Binding a charged and aromatic surface of ribosomal protein bS16

The site considered here on bS16, a protein of the bacterial small ribosomal subunit, posed a problem of mixed chemistry. Arginines and acidic residues lay among aromatic rings, so a binder had to cover nonpolar patches while compensating charged groups for the water it displaced. An antibody Fv was varied against this surface, each variant being made from and compared with the best design so far, called the template. All structures and binding effects were computed rather than measured, and experiments might show otherwise.

The target sequence was: MVVIRLSRGGAKDRPFYNVVVTDSRNRRDGRFIERVGFYDPSAKEGAEGVRFKLDRVNHWVGVGAQVSDTVARLLKGYKPAAA

The starting Fv was: VH: DVQLQESGPSLVKPSQTLSLTCSVTGDSLRNGQWSWIRKFPGNRLEYMGYVIYTGVAVYNPSLKSRISITRDTSKNQYYLDLNSVTTEDTATYYCANEDFNYWGQGTLVTVSA VL: DIVLTQSPATLSVTPGNSVSLSCRASQSIIIALHWYQQKSHESPRLLIKYASILESGIPSRFRGRGRGTRFRLSINSVETEDFGMYFCQQDVTTNSTFGGGTKLEIK

Modelled complex:
Amino acid sequence: MVVIRLSRGGAKDRPFYNVVVTDSRNRRDGRFIERVGFYDPSAKEGAEGVRFKLDRVNHWVGVGAQVSDTVARLLKGYKPAAA
Amino acid sequence: DVQLQESGPSLVKPSQTLSLTCSVTGDSLRNGQWSWIRKFPGNRLEYMGYVIYTGVAVYNPSLKSRISITRDTSKNQYYLDLNSVTTEDTATYYCANEDFNYWGQGTLVTVSA
Amino acid sequence: DIVLTQSPATLSVTPGNSVSLSCRASQSIIIALHWYQQKSHESPRLLIKYASILESGIPSRFRGRGRGTRFRLSINSVETEDFGMYFCQQDVTTNSTFGGGTKLEIK
């Protein structure tokens, strides 16, 4: 099953997440098919902390990919600043 | 370790199609995005696009009318076709993996009559 | 397109001294900025990803910082092997772009 979920990256004491398209059976932080955004939870209030490549996200949802609860919440509140 | 290697002709005539192959060892094309990048004379780099294992490709808009990036997962190779080339397409062409931490050695393609 | 402007175009340094290279984006790219080194006749080598994360195998004298539109690459105590071209890249959008590069050369 193909899912869009967060994959932890970055340094040990600075969490950073990629938004990835992957097989749900893969490790959370392992291999993936495509990177379609990122999430920096360290962003201060009022600073941009999330970016989605919405055309890529919409493609995968359109072909039946499921969206994790966390990514769904981030998408729901997402307003593209430059798109 | 992952290795990428570009291959193809070093000389292409104007109006023809530039066709290159990237051969990948040490990783499967089923994982991640597989990119083409070129470097013009004068050290300007241009991202050209990527393909994923399903055959879906994402292209630089400036090239969209002329570019095709395809793959053959059984050979673990992916391909660049650039149509209707001009002398302005003379560049060193690189393939690179998802994280851009592995690049091919680069292949210079000269477009000349 | 997001334009990345690197400065200076050329930076001359005596080995042992420290330098700082600049990359400025025409609009916010948050932290989606990567730094590469390219020596003559070699492929680009990834140094730093996401503004500040040092790639495995890269010496700790390299450090990146920045967020938004302004980013810097610092090299403490430049070694002779560090001379070459340095490029920044953004991938916040699907149309990724590179800066014009900074040449680091021996003074």
């Amino acid at each position: 099953m193909v899912v869009i979920r967060l994959s932890r990256g970055g340094a040990k004491d600075r969490p950073f997440y990629n938004v990835v398209v992957t097989d749900s059976r893969n490790r959370r932080d392992g291999r993936f098919i495509e990177r379609v955004g990122f999430y920096d939870p360290s962003a201060k209030e009022g600073a941009e902390g999330v970016r989605f490549k919405l055309d890529r996200v919409n493609h995968w949802v359109g072909v039946g990919a499921q969206v994790s609860d966390t990514v769904a919440r981030l998408l729901k509140g997402y307003k593209p600043a430059a798109a | 370790d992952v290795q990428l290697q570009e291959s193809g002709p070093s000389l292409v005539k104007p109006s023809q199609t530039l066709s290159l192959t990237c051969s990948v060892t040490g990783d499967s094309l089923r994982n991640g995005q597989w990119s083409w990048i070129r470097k013009f004379p004068g050290n300007r780099l241009e991202y050209m696009g990527y393909v994923i294992y399903t055959g879906v490709a994402v292209y630089n808009p400036s090239l969209k009318s002329r570019i095709s990036i395809t793959r053959d997962t059984s050979k673990n190779q992916y391909y660049l076709d650039l149509n209707s080339v001009t002398t302005e397409d003379t560049a060193t062409y690189y393939c690179a993996n998802e994280d851009f931490n592995y690049w091919g050695q680069g292949t210079l393609v000269t477009v000349s009559a | 397109d997001i334009v990345l402007t690197q400065s200076p175009a050329t930076l001359s340094v005596t080995p042992g001294n420290s330098v700082s290279l600049s990359c400025r984006a025409s609009q916010s790219i948050i932290i989606a900025l990567h730094w590469y080194q390219q020596k003559s006749h070699e492929s680009p080598r990834l140094l730093i990803k996401y503004a500040s994360i040092l790639e495995s195998g890269i010496p700790s004298r390299f450090r990146g910082r920045g967020r938004g539109t302004r980013f810097r690459l610092s090299i403490n105590s430049v070694e002779t092997e560090d001379f070459g071209m340095y490029f920044c890249q953004q991938d916040v959008t699907t149309n990724s772009t590179f800066g014009g590069g900074t040449k680091l050369e021996i003074k």

Heavy- and light-chain residues carry the prefixes H: and L:, and target residues carry none. Numbering runs sequentially along each chain and follows no antibody scheme.

The first variant changed Y to F at position L:50, in CDR-L2, where the tyrosine lay against F16 and hydrogen-bonded to N18. The mutation seemed not to matter for predicted binding, and the template was kept. Phenylalanine retained the F16 contact but lost the hydrogen bond, and L:I31 parted from F16. The hydroxyl apparently contributed little.

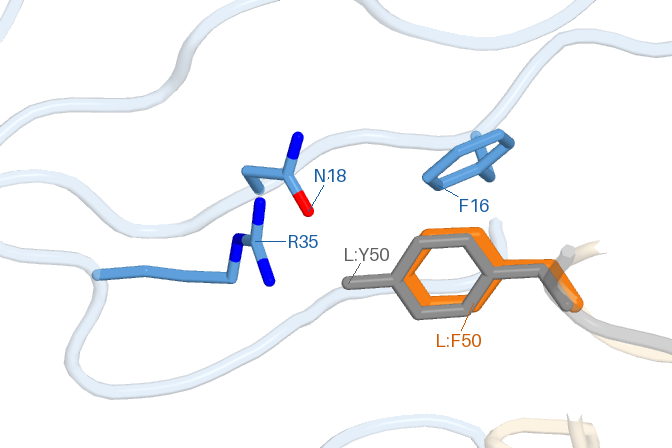
Y to F at position L:50, with the old side chain in gray, the new one in orange, and target residues F16, N18 and R35 in blue. Only one of the repeated predictions is pictured each time, with dashes for its possible hydrogen bonds; the text goes by what most predictions agree on, which may be fewer bonds.

In CDR-H2, I to S at position H:52 replaced a side chain that rested on E34 and W60. Predicted binding deteriorated sharply, and the mutation was dropped. No reliable arrangement of the complex emerged, so the new contacts were unknown. A small polar group was probably a poor substitute for branched hydrocarbon at this spot.

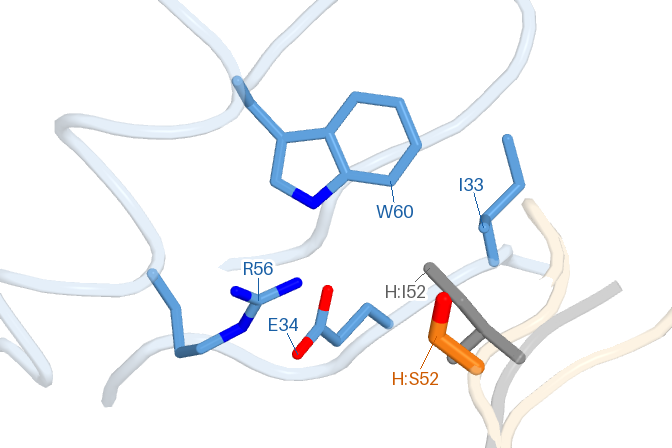
I to S at position H:52, laid onto the template's pose, with I33, E34, R56 and W60.

The mutation E to S at position H:98, in CDR-H3, removed a glutamate that touched F32 and formed a salt bridge with R35. It made the modelled binder hold the target far more tightly, and this variant became the template. The serine residue made a backbone hydrogen bond to R35, while the bridge between H:D27 and R31 disappeared. Lost salt bridges hardly explained a gain. One possibility was that, with H:D99 already paired to R35, a second carboxylate cost more in desolvation and repulsion than it returned.

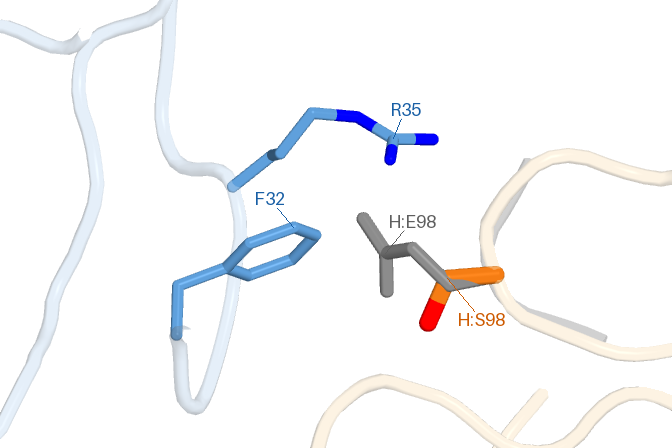
E to S at position H:98, with F32 and R35.

That serine, with its backbone bond to R35, was exchanged in turn by S to V at position H:98. The computed effect was neutral, and serine stayed. Valine kept the bond and leaned on F32; elsewhere L:D91 gained a backbone hydrogen bond to K53 and H:I52 lost contact with I33. The earlier gain therefore seemed to come from removing glutamate more than from adding a hydroxyl.

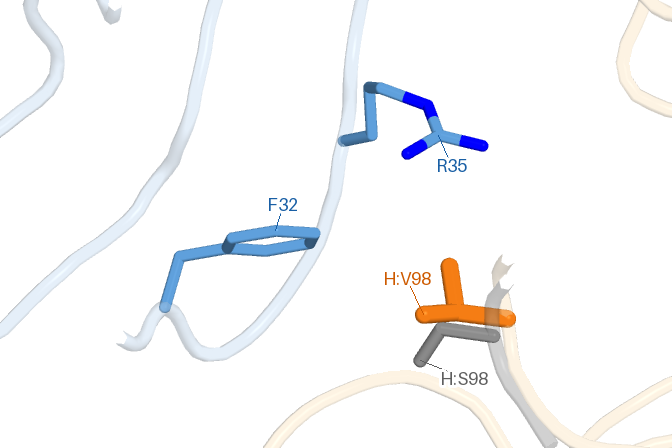
S to V at position H:98, with F32 and R35.

The next variant carried V to D at position H:56, where the CDR-H2 valine only grazed the helical residues R56 and H59. This seemed to help predicted binding and was carried forward. Aspartate formed a salt bridge with R56 and a hydrogen bond to H59, plausibly giving both a polar partner that valine could not supply.

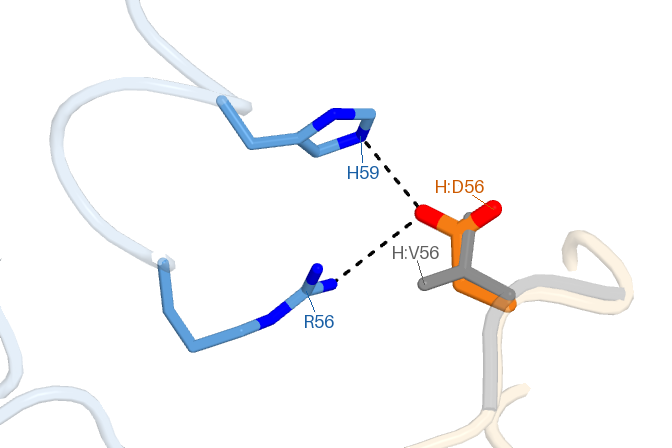
V to D at position H:56, with R56 and H59.

Two mutations were then combined, V to G at position H:58 and Y to P at position L:50. The valine had rested on R56, and the tyrosine had engaged F16 and N18. Modelled binding deteriorated, and neither was retained. Glycine made no lasting contact, proline touched F16 without bonding to N18, and L:K49 came close to the similarly charged R35. Lost packing, backbone strain from proline or charge repulsion could each have contributed, and the two mutations could not be separated.

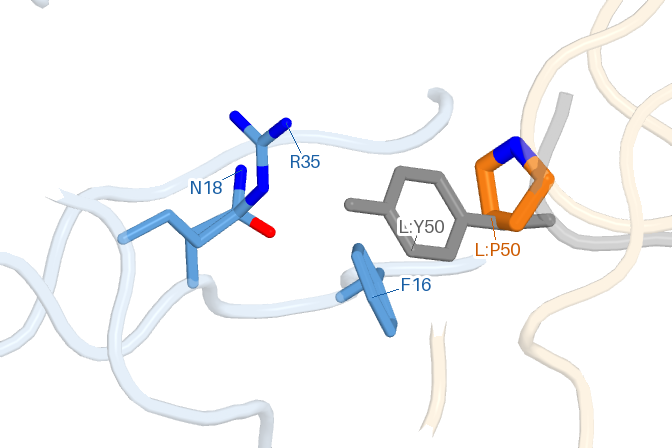
Y to P at position L:50, with F16, N18 and R35.

In CDR-H1, G to V at position H:32 altered a residue whose backbone hydrogen-bonded to that of F32. The binder was predicted to hold less tightly, so glycine remained. The backbone bond survived, H:N31 added another to F32, and L:S52 bonded to R14, but H:Q33 no longer lay against E34. A branched side chain may have distorted the loop at a cost that the added bonds did not repay.

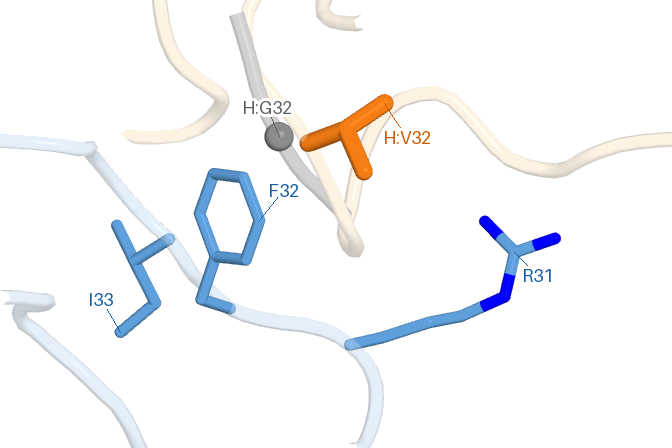
G to V at position H:32, with R31, F32 and I33.

Another variant paired Y to I at position H:50 with D to E at position L:91. In the template, the CDR-H2 tyrosine lay against E34 and hydrogen-bonded to it, while the CDR-L3 aspartate formed a salt bridge with R35. The prediction was strongly unfavorable, and the pair was discarded. The complex could not be placed with confidence. Isoleucine lacks the hydroxyl and glutamate carries its charge farther out, so either might have upset recognition of these adjacent strand residues.

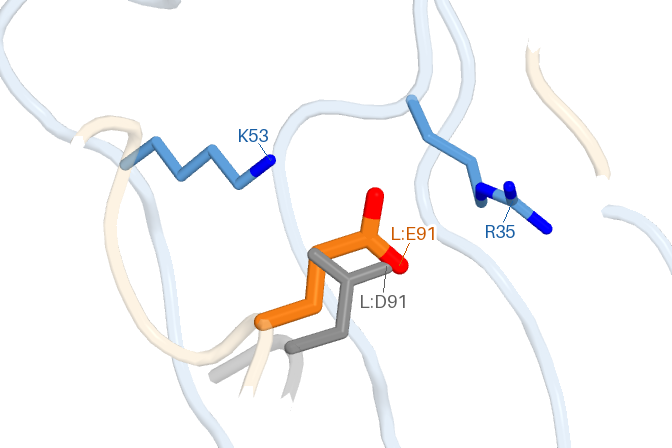
D to E at position L:91, with R35 and K53.

The mutation N to F at position H:31 replaced a CDR-H1 asparagine that lay against R31. It appeared to make no difference to computed binding and was not adopted. Phenylalanine likewise touched only R31, while L:I30 picked up a contact with V50. The ring seemed to add bulk without finding further partners.

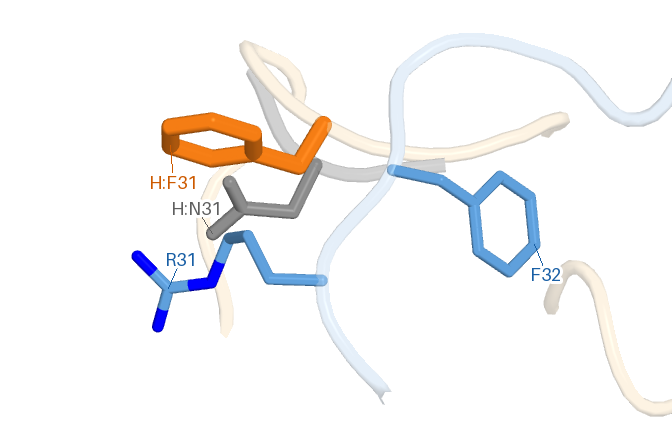
N to F at position H:31, with R31 and F32.

With Y to G at position L:50, the side chain that met F16 and N18 was removed altogether. Predicted binding persisted essentially unchanged, and the template stood. Glycine scarcely reached F16, and L:I30 again gained contact with V50. Even the ring thus appeared dispensable, although this did not establish whether the more constrained proline had been harmless.

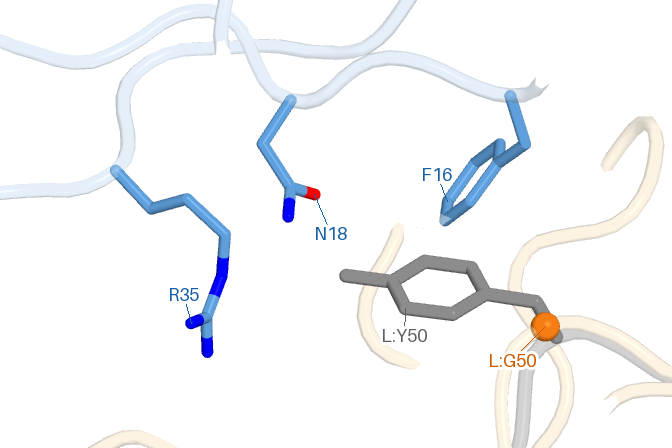
Y to G at position L:50, with F16, N18 and R35.

Next, N to W at position H:31 was combined with A to V at position L:32, in CDR-L1. The asparagine had touched R31 and the alanine F38. Together they made the modelled binder hold more tightly, and both entered the template. Tryptophan spread across D23, N26, R31, F32 and I33, while valine reached F16 as well as F38. Nearby, L:S28 gained packing and a hydrogen bond with E48, L:I30 shifted from F38 and G49 to D40, and L:R67 left A43. Fuller coverage of the two patches was a likely cause, but neither mutation could be credited alone.

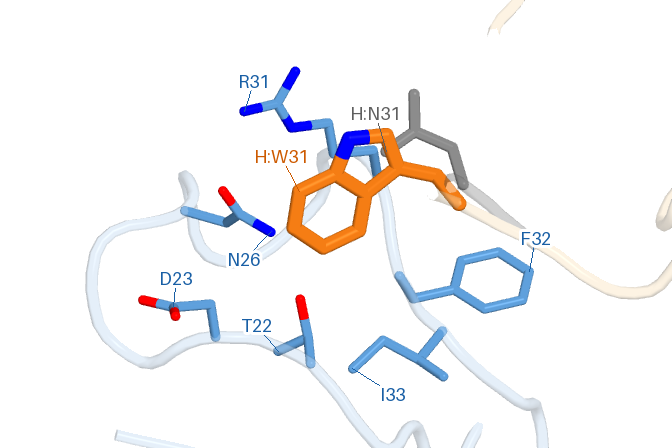
N to W at position H:31, with T22, D23, N26, R31, F32 and I33.

In CDR-L3, V to T at position L:92 put a hydroxyl on a side chain that had contacted F38 and R51. The predicted effect was neutral, and valine was kept. Threonine exchanged those contacts for a hydrogen bond to R51, and L:S28 lost its packing against E48. The polar gain may have roughly balanced the lost packing.

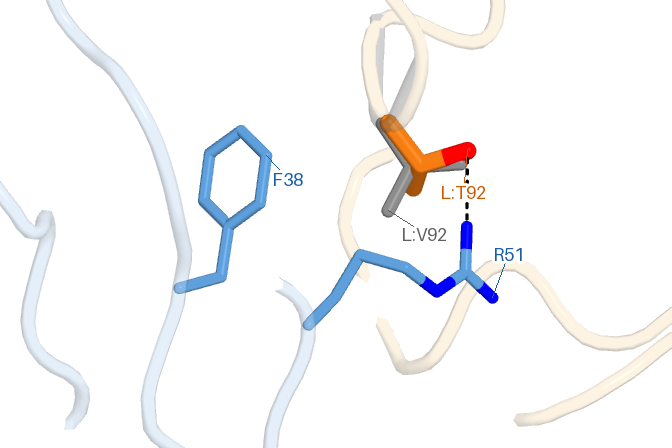
V to T at position L:92, with F38 and R51.

The mutation I to V at position H:52 shortened the side chain lying on E34 and W60. It seemed not to affect modelled binding, and isoleucine remained. Valine still met E34 but no longer reached W60. Set beside the serine result, this suggested that branched nonpolar character mattered more than the W60 contact itself.

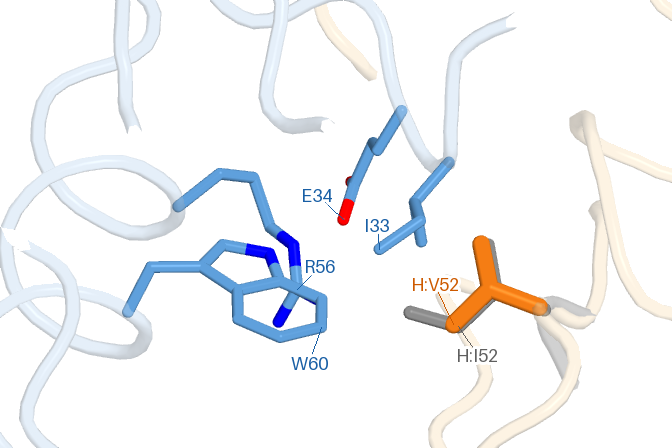
I to V at position H:52, with I33, E34, R56 and W60.

A reversion, D to V at position H:56, removed the aspartate that bonded to R56 and H59. Computed binding stayed about the same, and the template kept aspartate. Valine once more only brushed the two residues, and L:S28 lost its packing on E48. The contacts did not explain why undoing an earlier gain cost so little; the value of the salt bridge may have depended on the rest of the interface.

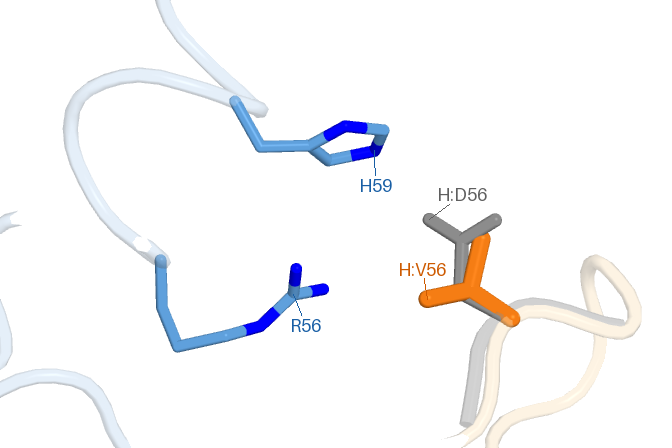
D to V at position H:56, with R56 and H59.

With V to Y at position L:32, a large ring replaced the valine that touched both F16 and F38. The binder was predicted to grip less tightly, and valine was retained. Tyrosine contacted only F38, while L:S28 and L:I30 lost their packing on E48 and D40, respectively. The space probably suited a compact side chain, with the ring displacing neighboring parts of CDR-L1.

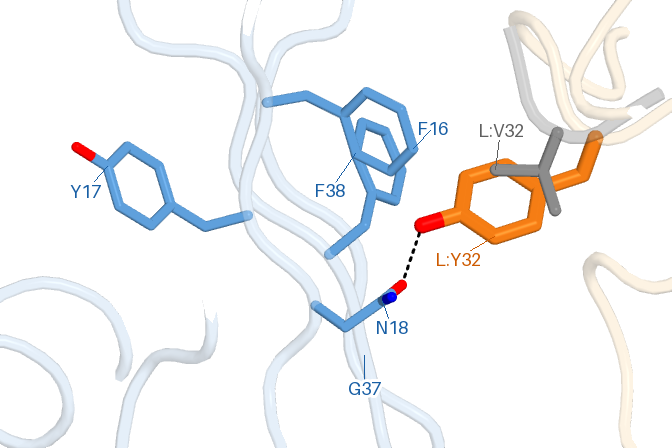
V to Y at position L:32, with F16, Y17, N18, G37 and F38.

In CDR-H1, Q to F at position H:33 replaced a glutamine that lay against E34 and hydrogen-bonded to the backbone of R35. The computed verdict was neutral, and the mutation was not taken up. Phenylalanine settled against F32 and R35 instead, so new packing apparently compensated for the lost interactions.

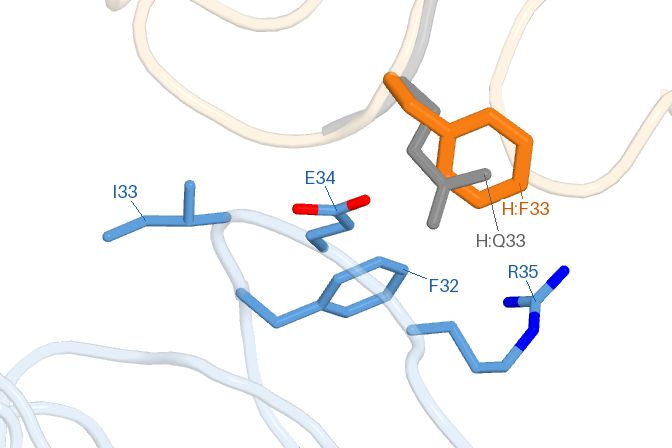
Q to F at position H:33, with F32, I33, E34 and R35.

The mutation Y to W at position L:50 enlarged a residue that, in this template, touched F16 and F38 and hydrogen-bonded to N18. Predicted binding was essentially unchanged, and tyrosine stayed. Tryptophan lay against F16, N18, R35 and F38 without the hydrogen bond, and H:G32 gained a bond between its backbone and that of I33. As with phenylalanine and glycine, the result suggested that side-chain contact here counted for little.

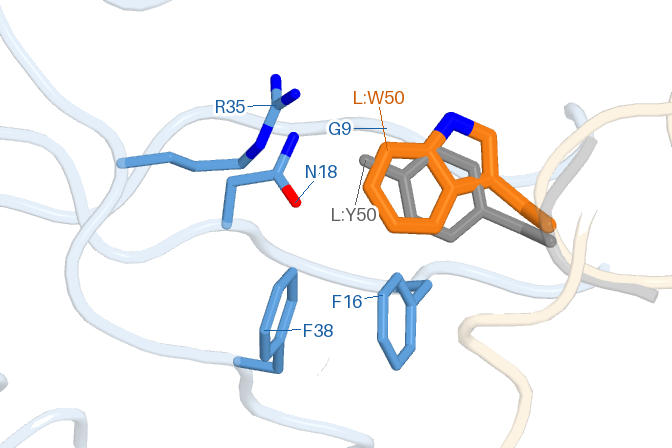
Y to W at position L:50, with G9, F16, N18, R35 and F38.

The best design overall carried N to W at position H:31, V to D at position H:56, E to S at position H:98 and A to V at position L:32. It was predicted to bind far better than the starting Fv, and its interface was modelled with confidence.

Its sequence was: VH: DVQLQESGPSLVKPSQTLSLTCSVTGDSLRWGQWSWIRKFPGNRLEYMGYVIYTGDAVYNPSLKSRISITRDTSKNQYYLDLNSVTTEDTATYYCANSDFNYWGQGTLVTVSA VL: DIVLTQSPATLSVTPGNSVSLSCRASQSIIIVLHWYQQKSHESPRLLIKYASILESGIPSRFRGRGRGTRFRLSINSVETEDFGMYFCQQDVTTNSTFGGGTKLEIK

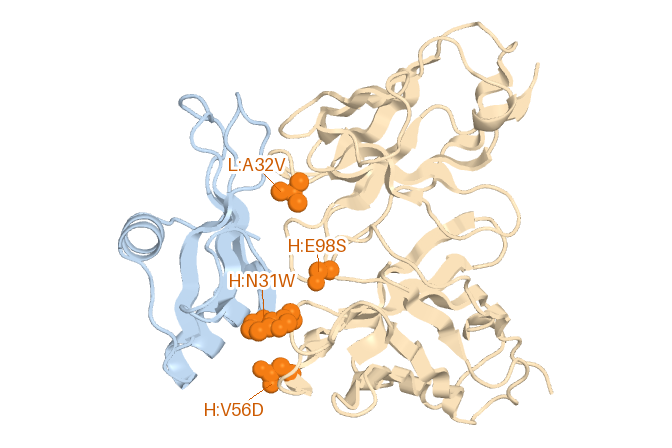
The final complex, with the target in pale blue, the binder in pale orange, and side chains that differ from the start as orange spheres.

Taken together, the predictions favored a binder built around the target segment from R31 to R35. The clearest preference was for a small uncharged residue at H:98, where serine and valine served alike, leaving H:D99 and L:D91 to pair with R35. Tryptophan at H:31, over the R31 loop, and valine at L:32, against F16 and F38, were favored as a pair. Position H:52 called for a branched nonpolar side chain, either isoleucine or valine. Aspartate at H:56 suited R56 and H59, although its advantage was no longer evident in the later template. Position L:50 accepted side chains of very different sizes, and H:33 and L:92 each tolerated a trade between packing and hydrogen bonding.

The predictions argued against glutamate at H:98, serine at H:52, valine in place of glycine at H:32, and a ring as large as tyrosine at L:32. They also counseled keeping H:Y50 with L:D91, and avoiding glycine at H:58 together with proline at L:50, though both warnings rested on paired mutations. On this surface, side chains that fitted the available space and selectively placed charges appeared to matter more than the number of bonds formed.